# Editing a minibinder against a Wohlfahrtiimonas chitiniclastica transcriptional regulator

Target, a transcriptional regulator from Wohlfahrtiimonas chitiniclastica: MDKLIEYINSLSAIDRVNFEEEIKTSINYLRRAKSGNTKLGINICIAIEKATNSAVNCEELRPDIDWSFLRSTAESTLPNRAN

Starting minibinder: DKLKKKLKQAEKKFKKLKESMKNSKKDIKEYQKEIKKLRKILKKSKDGKEAKKLRKQLKKFIKTLFRSKRDFVYMMREALKVKKKIKELKKLQ

Predicted starting complex, target first:
Amino acid sequence: MDKLIEYINSLSAIDRVNFEEEIKTSINYLRRAKSGNTKLGINICIAIEKATNSAVNCEELRPDIDWSFLRSTAESTLPNRAN
Amino acid sequence: DKLKKKLKQAEKKFKKLKESMKNSKKDIKEYQKEIKKLRKILKKSKDGKEAKKLRKQLKKFIKTLFRSKRDFVYMMREALKVKKKIKELKKLQ
């Protein structure tokens, strides 16, 4: 969450507006989630990673989720997933 | 000791909320400045294609400003609740 807030605070006003539209939530919601230790929804985490070009990763937003497993499953679909 | 831990947690939450409110207020001022700038440019614009693009951008800033002001009010209300909780916990000590 700290890396996300640093990213947000570095944005220009226009870039913040565009960021909010891209992730479909508000920056103030993200600030409140950090303050209250609220867990971000999975879809929001993915949208943030995409919108930041992986500068902020899902692992940093929701460390309680096994993203490593999910990413490795997609990577391993070619030979092991030929079912 | 449970009371002291609860008090420290509440004070930390209050400090974080005040920081978030400060950043939100700064953003609101920036959005107001951009809206004023865009309205000024639009009054002088004769290029219909560029004006349409700028009107779209202006609408985005106005929407974001309204949402940011609403969110600031919500943060202020939460901060008042936490401040009240801090006062109650200090009485129990």

All structures and binding effects described here were computed, so none is an experimental finding.

## The middle of the two binder helices

The first mutant, S68D on helix 2, was predicted to boost binding. The serine had only grazed target N28, whereas the aspartate hydrogen-bonded to it, probably because a carboxylate reaches further and readily accepts a bond from an amide. Other contacts shifted too: binder K60 gained a hydrogen bond to target N18, while binder S20 and D71 lost theirs to target S35 and S26. This mutant became the current lead.

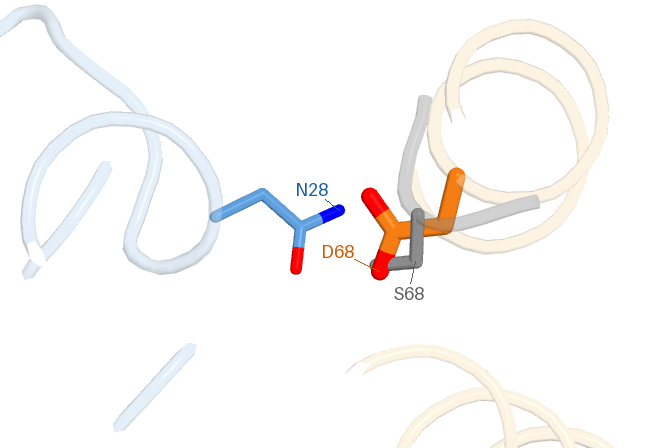
S68D beside target N28, with the old side chain in gray, the new one in orange and target residues in blue. The close-ups each come from a single predicted structure, whose polar contacts are dashed; the description keeps to bonds found in a majority of the models.

E19R/R67S was predicted to be very harmful, and no reliable binding pose emerged. Binder E19, on helix 1, had made no lasting contact, but R67, on helix 2, had formed a salt bridge with target E20 and packed against S26. Losing that charge pair was the likelier cause, although the edits were not tested separately.

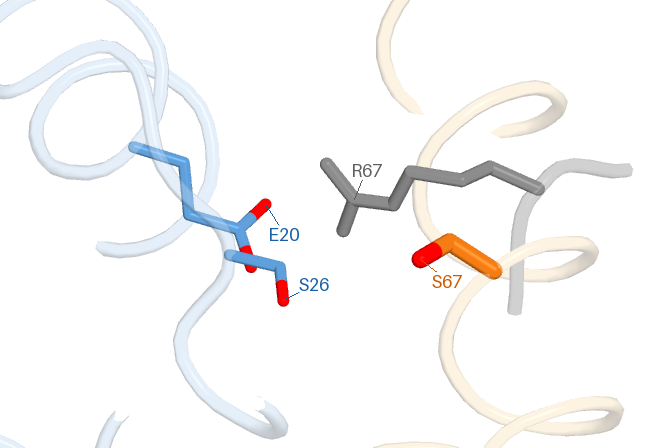
R67S with target E20 and S26.

For Y31Q on helix 1, the predicted effect was strongly negative. The tyrosine had rested on target A13 and V17, and with glutamine the binder could not be placed with confidence. A flexible polar side chain was presumably a poor substitute for a ring on these small hydrophobic residues.

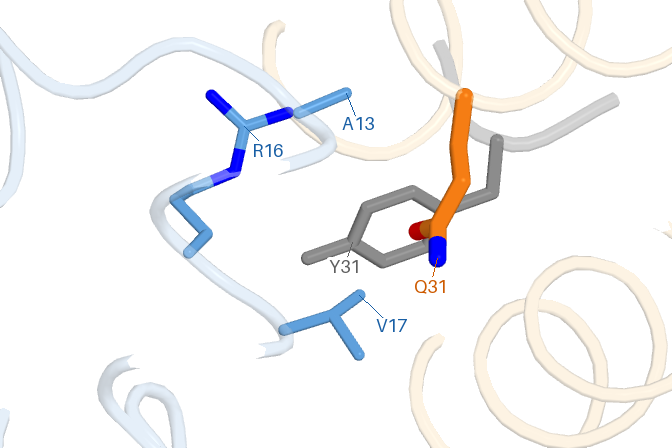
Y31Q with target A13, R16 and V17.

T64H on helix 2 was predicted to diminish binding sharply. The threonine had packed against target V17, and the mutant had no dependable pose. An imidazole may have been too bulky for that space, so the S68D design remained the current lead.

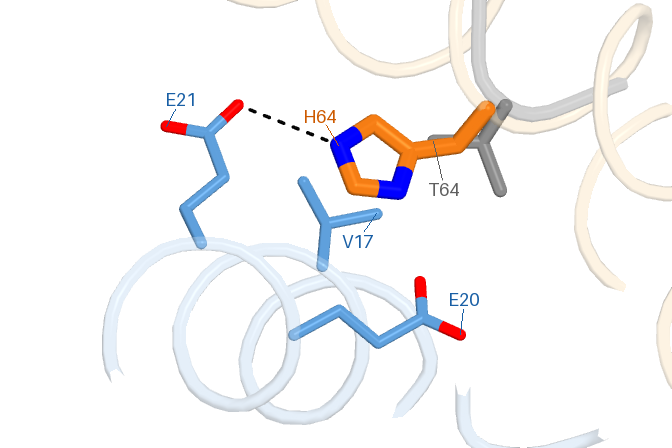
T64H with target V17, E20 and E21.

## Around target R16, R31 and R32

Y74W/M75F, further along helix 2, was predicted to be helpful. Y74 had had no stable contact, while tryptophan lay against target R32. M75 had touched only R32 in the current lead, and phenylalanine extended this to target N28 and R31. Aromatic faces pack well against arginine, which could explain a contribution from either edit. Both were carried forward.

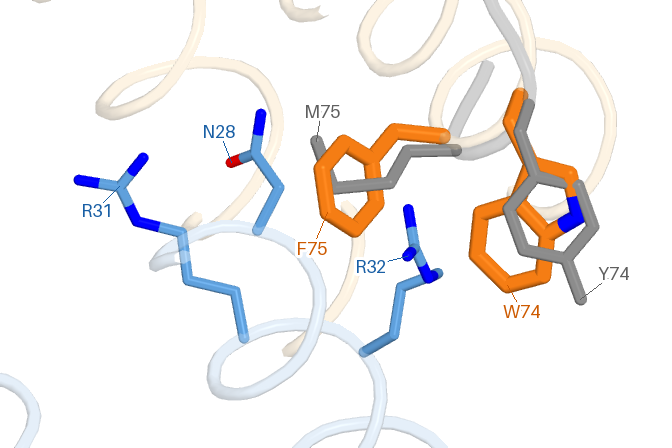
Y74W/M75F with target N28, R31 and R32, the old binder laid onto the new pose.

The predicted effect of D71E/F75Y was heavily negative, leaving no trustworthy pose. Binder D71 had packed on and hydrogen-bonded to target N28 and formed a salt bridge with R32, close to where F75 sat. Glutamate kept the charge but added length, and tyrosine added a hydroxyl to the ring. Either might have upset a close fit, and both were dropped.

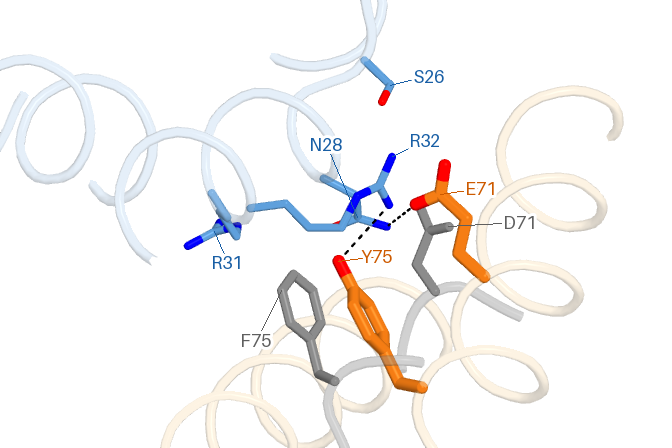
D71E/F75Y with target S26, N28, R31 and R32.

D27W/R67L was predicted to diminish binding severely, and the complex could not be modelled confidently. D27, on helix 1, had formed salt bridges with target R16 and R31, while binder R67 had paired with target E20. Hydrophobic replacements could supply neither charge, though the blame could not be divided between them.

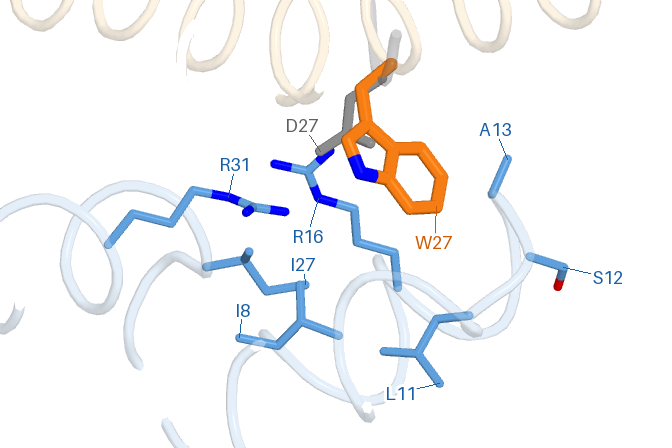
D27W with nearby target residues, including A13, R16 and R31.

## From target S35 across to E21

K16F/K60R was predicted to boost binding. On helix 1, K16 had touched only target S35, whereas phenylalanine also packed against I5, R31 and K34, plausibly suiting the isoleucine and the hydrocarbon stems of the basic residues. On helix 2, R60 kept the lysine's packing on target V17 and salt bridge with E21, and added a hydrogen bond to N18. Binder Y31 and Q57 also gained packing. Neither edit could be credited alone, and the pair joined the current lead.

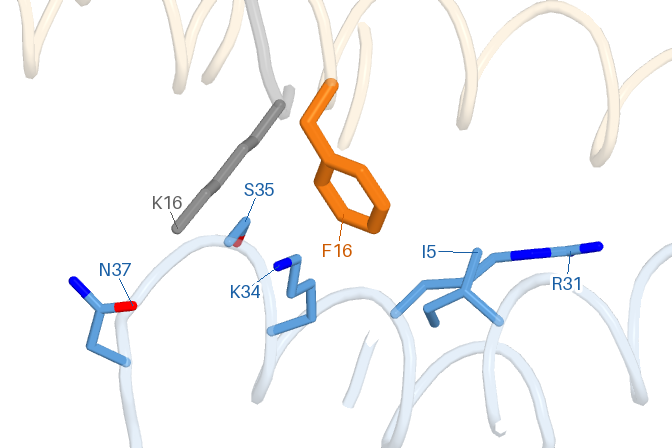
K16F with target I5, R31, K34, S35 and N37.

K59R on helix 2 was predicted to be harmless, with no real gain. Neither lysine nor arginine engaged the target steadily, and the edit was not kept.

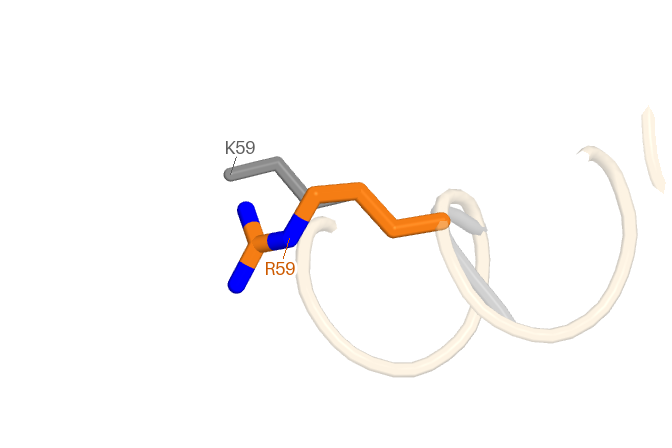
K59R, with no target residue close enough to be drawn.

## The target surface from A13 to N28

For E34W/R67H, the predicted effect was strongly negative, with no convincing pose. Binder E34, on helix 1, had only brushed target A13, and tryptophan may have crowded that spot. Histidine, shorter than arginine and mostly neutral, was also unlikely to preserve the salt bridge with target E20.

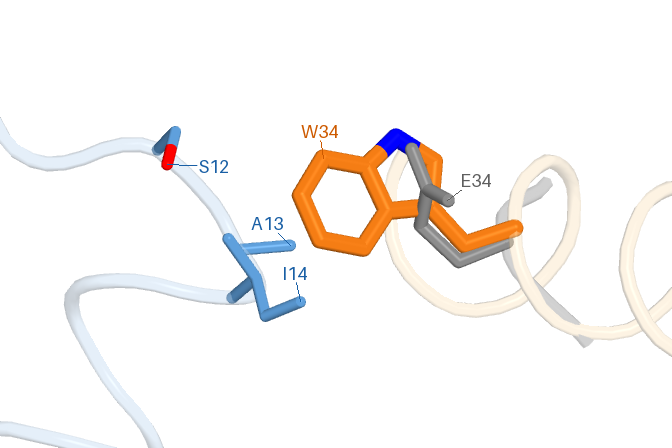
E34W with target S12, A13 and I14, the mutant laid onto the earlier design's pose.

R67Y alone was predicted to be very harmful. A pose was retained, but the tyrosine made no steady contact, giving up both the salt bridge to target E20 and the packing on S26. Binder L17 and N23 also lost their packing on target S35 and N9. This isolated position 67 and suggested that it needed a long, positively charged side chain, consistent with the serine, leucine and histidine mutants.

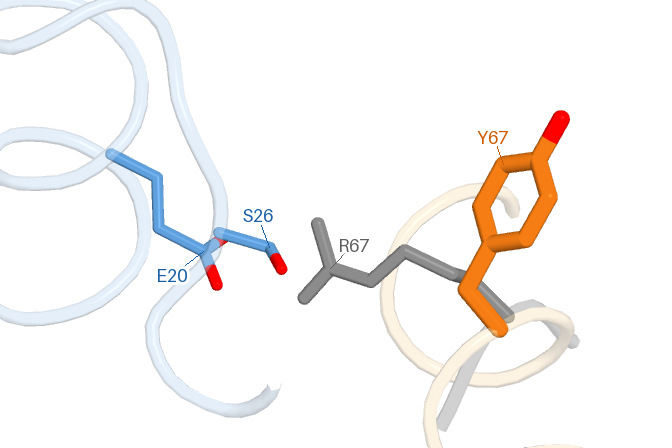
R67Y with target E20 and S26.

D68L was predicted to diminish binding greatly, and no reliable pose was found. Leucine is close to aspartate in size but cannot hydrogen-bond to target N28. Since the original serine had been tolerated, the trouble probably included placing a larger nonpolar group against that amide.

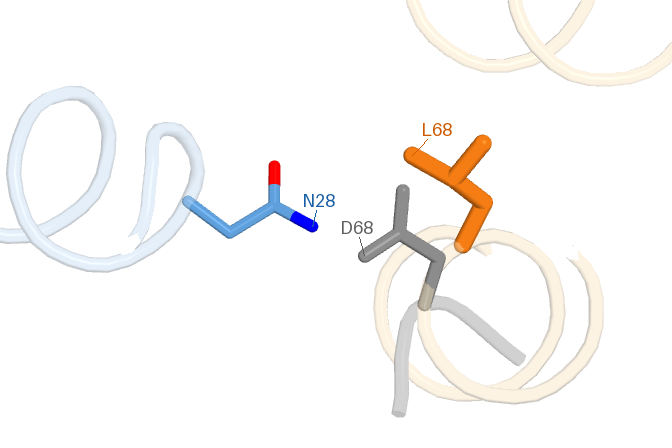
D68L beside target N28.

Q57A/F61W on helix 2 was also predicted to be very harmful. Alanine lost the glutamine's packing on target I14. Tryptophan still touched target A13, I14 and V17, as phenylalanine had, but binder T64 came away from V17 and binder N23 from target N9. The larger ring may have propped the surfaces apart, or the missing glutamine may have mattered. The current lead stayed unchanged.

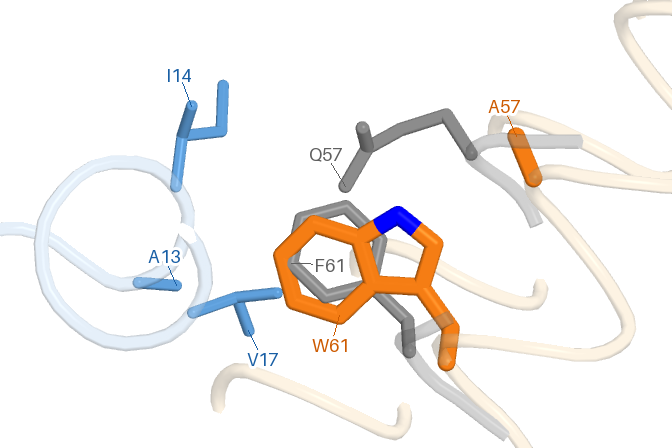
Q57A/F61W with target A13, I14 and V17.

## Beside target N28 and R31

The predicted effect of S24V on helix 1 was positive. Serine had only skimmed target N28 and R31, while valine packed against R31, probably using its methyl groups to cover the arginine's stem. Although binder Y31 lost its contact with target V17, this mutant became the current lead.

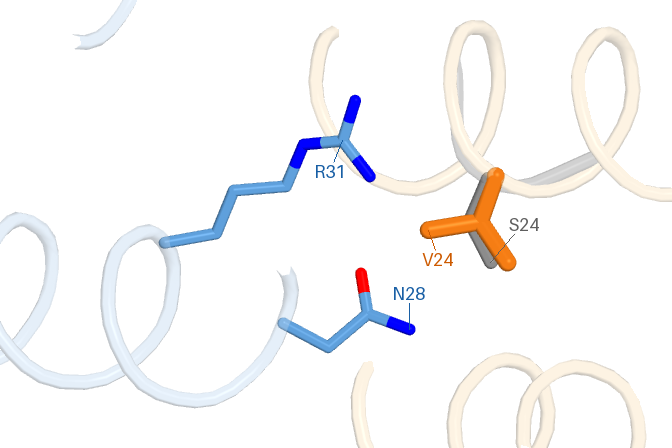
S24V with target N28 and R31.

V24E/F75Q was predicted to diminish binding substantially. Glutamate traded the packing on target R31 for a hydrogen bond to N28, and glutamine kept none of the phenylalanine's contacts with N28, R31 and R32. Binder F16 also lost target I5 and K34, and binder L17 lost S35. The new hydrogen bond apparently could not make up for so much lost packing, and the pair was discarded.

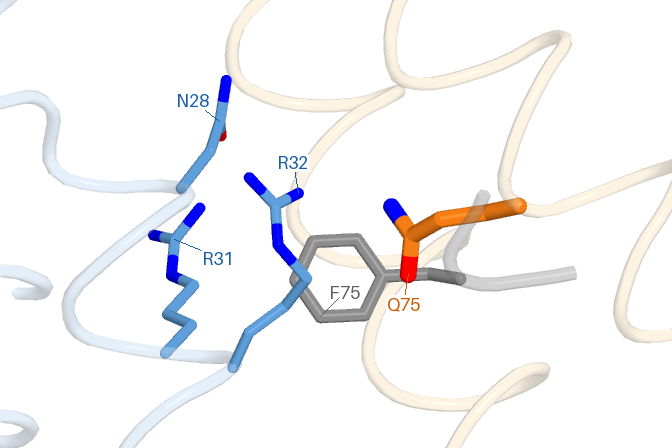
F75Q with target N28, R31 and R32.

## Lysines along both helices

K33Q/K91A, with one edit on each helix, was predicted to leave binding essentially unchanged. Neither position made a lasting target contact before or after, and the edits were not kept.

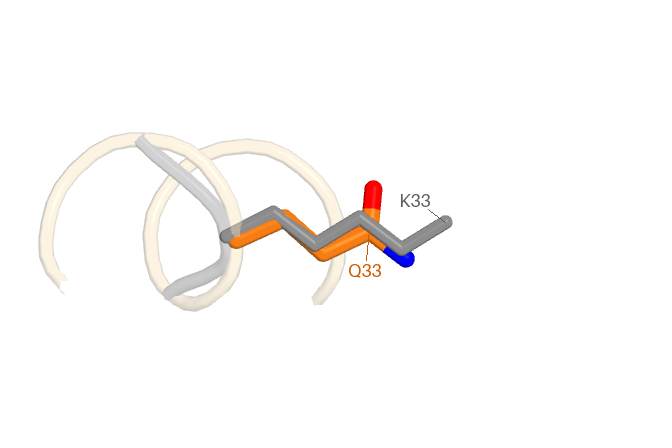
K33Q, with no target residue near enough to be shown.

For K53E on helix 2, the predicted effect was neutral. Neither side chain held any contact with the target, which probably explained why even a charge reversal mattered so little. The current lead kept its lysine.

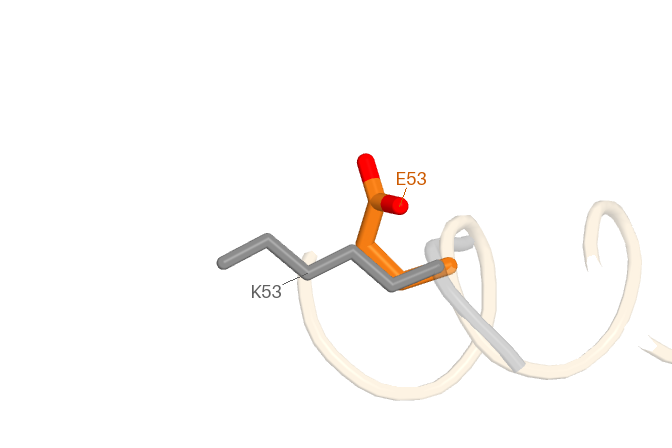
K53E, with no target residue within drawing range.

## What this target wants

The best design overall carried K16F/S24V/K60R/S68D/Y74W/M75F. It had a confidently modelled interface and was predicted to bind far better than the start.

Final sequence: DKLKKKLKQAEKKFKFLKESMKNVKKDIKEYQKEIKKLRKILKKSKDGKEAKKLRKQLKRFIKTLFRDKRDFVWFMREALKVKKKIKELKKLQ

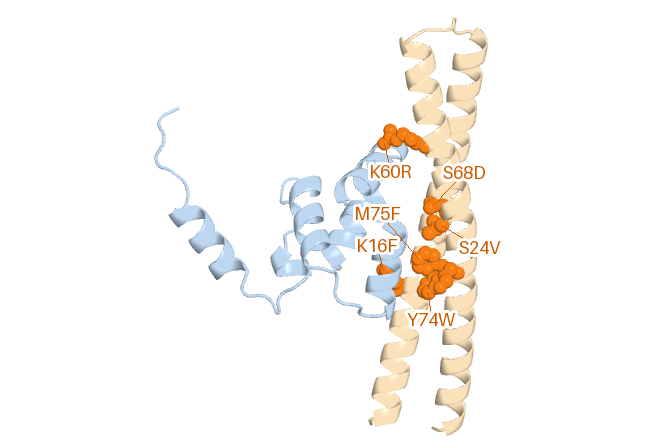
The whole final complex, with the target in pale blue, the binder in pale orange and the side chains changed from the start as orange spheres.

The predictions favored matched charges and polar partners. Binder R67 paired with target E20, the best-supported salt bridge, and binder R60 with target E21 and N18. Binder D27 and E30 met target R16, with D27 also reaching R31. Binder D68 and D71 hydrogen-bonded to target N28, and D71 also paired with R32.

They also favored nonpolar packing in two regions. Binder Y31, F61 and the compact T64 covered the target's A13/I14/V17 patch. Binder F16, V24, W74 and F75 lay along the stretch from target R31 to S35, with F16 also reaching I5.

The edits to avoid, by these predictions, were removing the charge at binder position 67, putting leucine at 68, replacing the ring at 31 with glutamine, and putting histidine at 64. Paired edits also argued, less conclusively, against extra bulk at 27, 34, 61 and 71 and more polar side chains at 24 and 75. Binder positions 33, 53, 59 and 91 tolerated the changes tried but offered no predicted gain.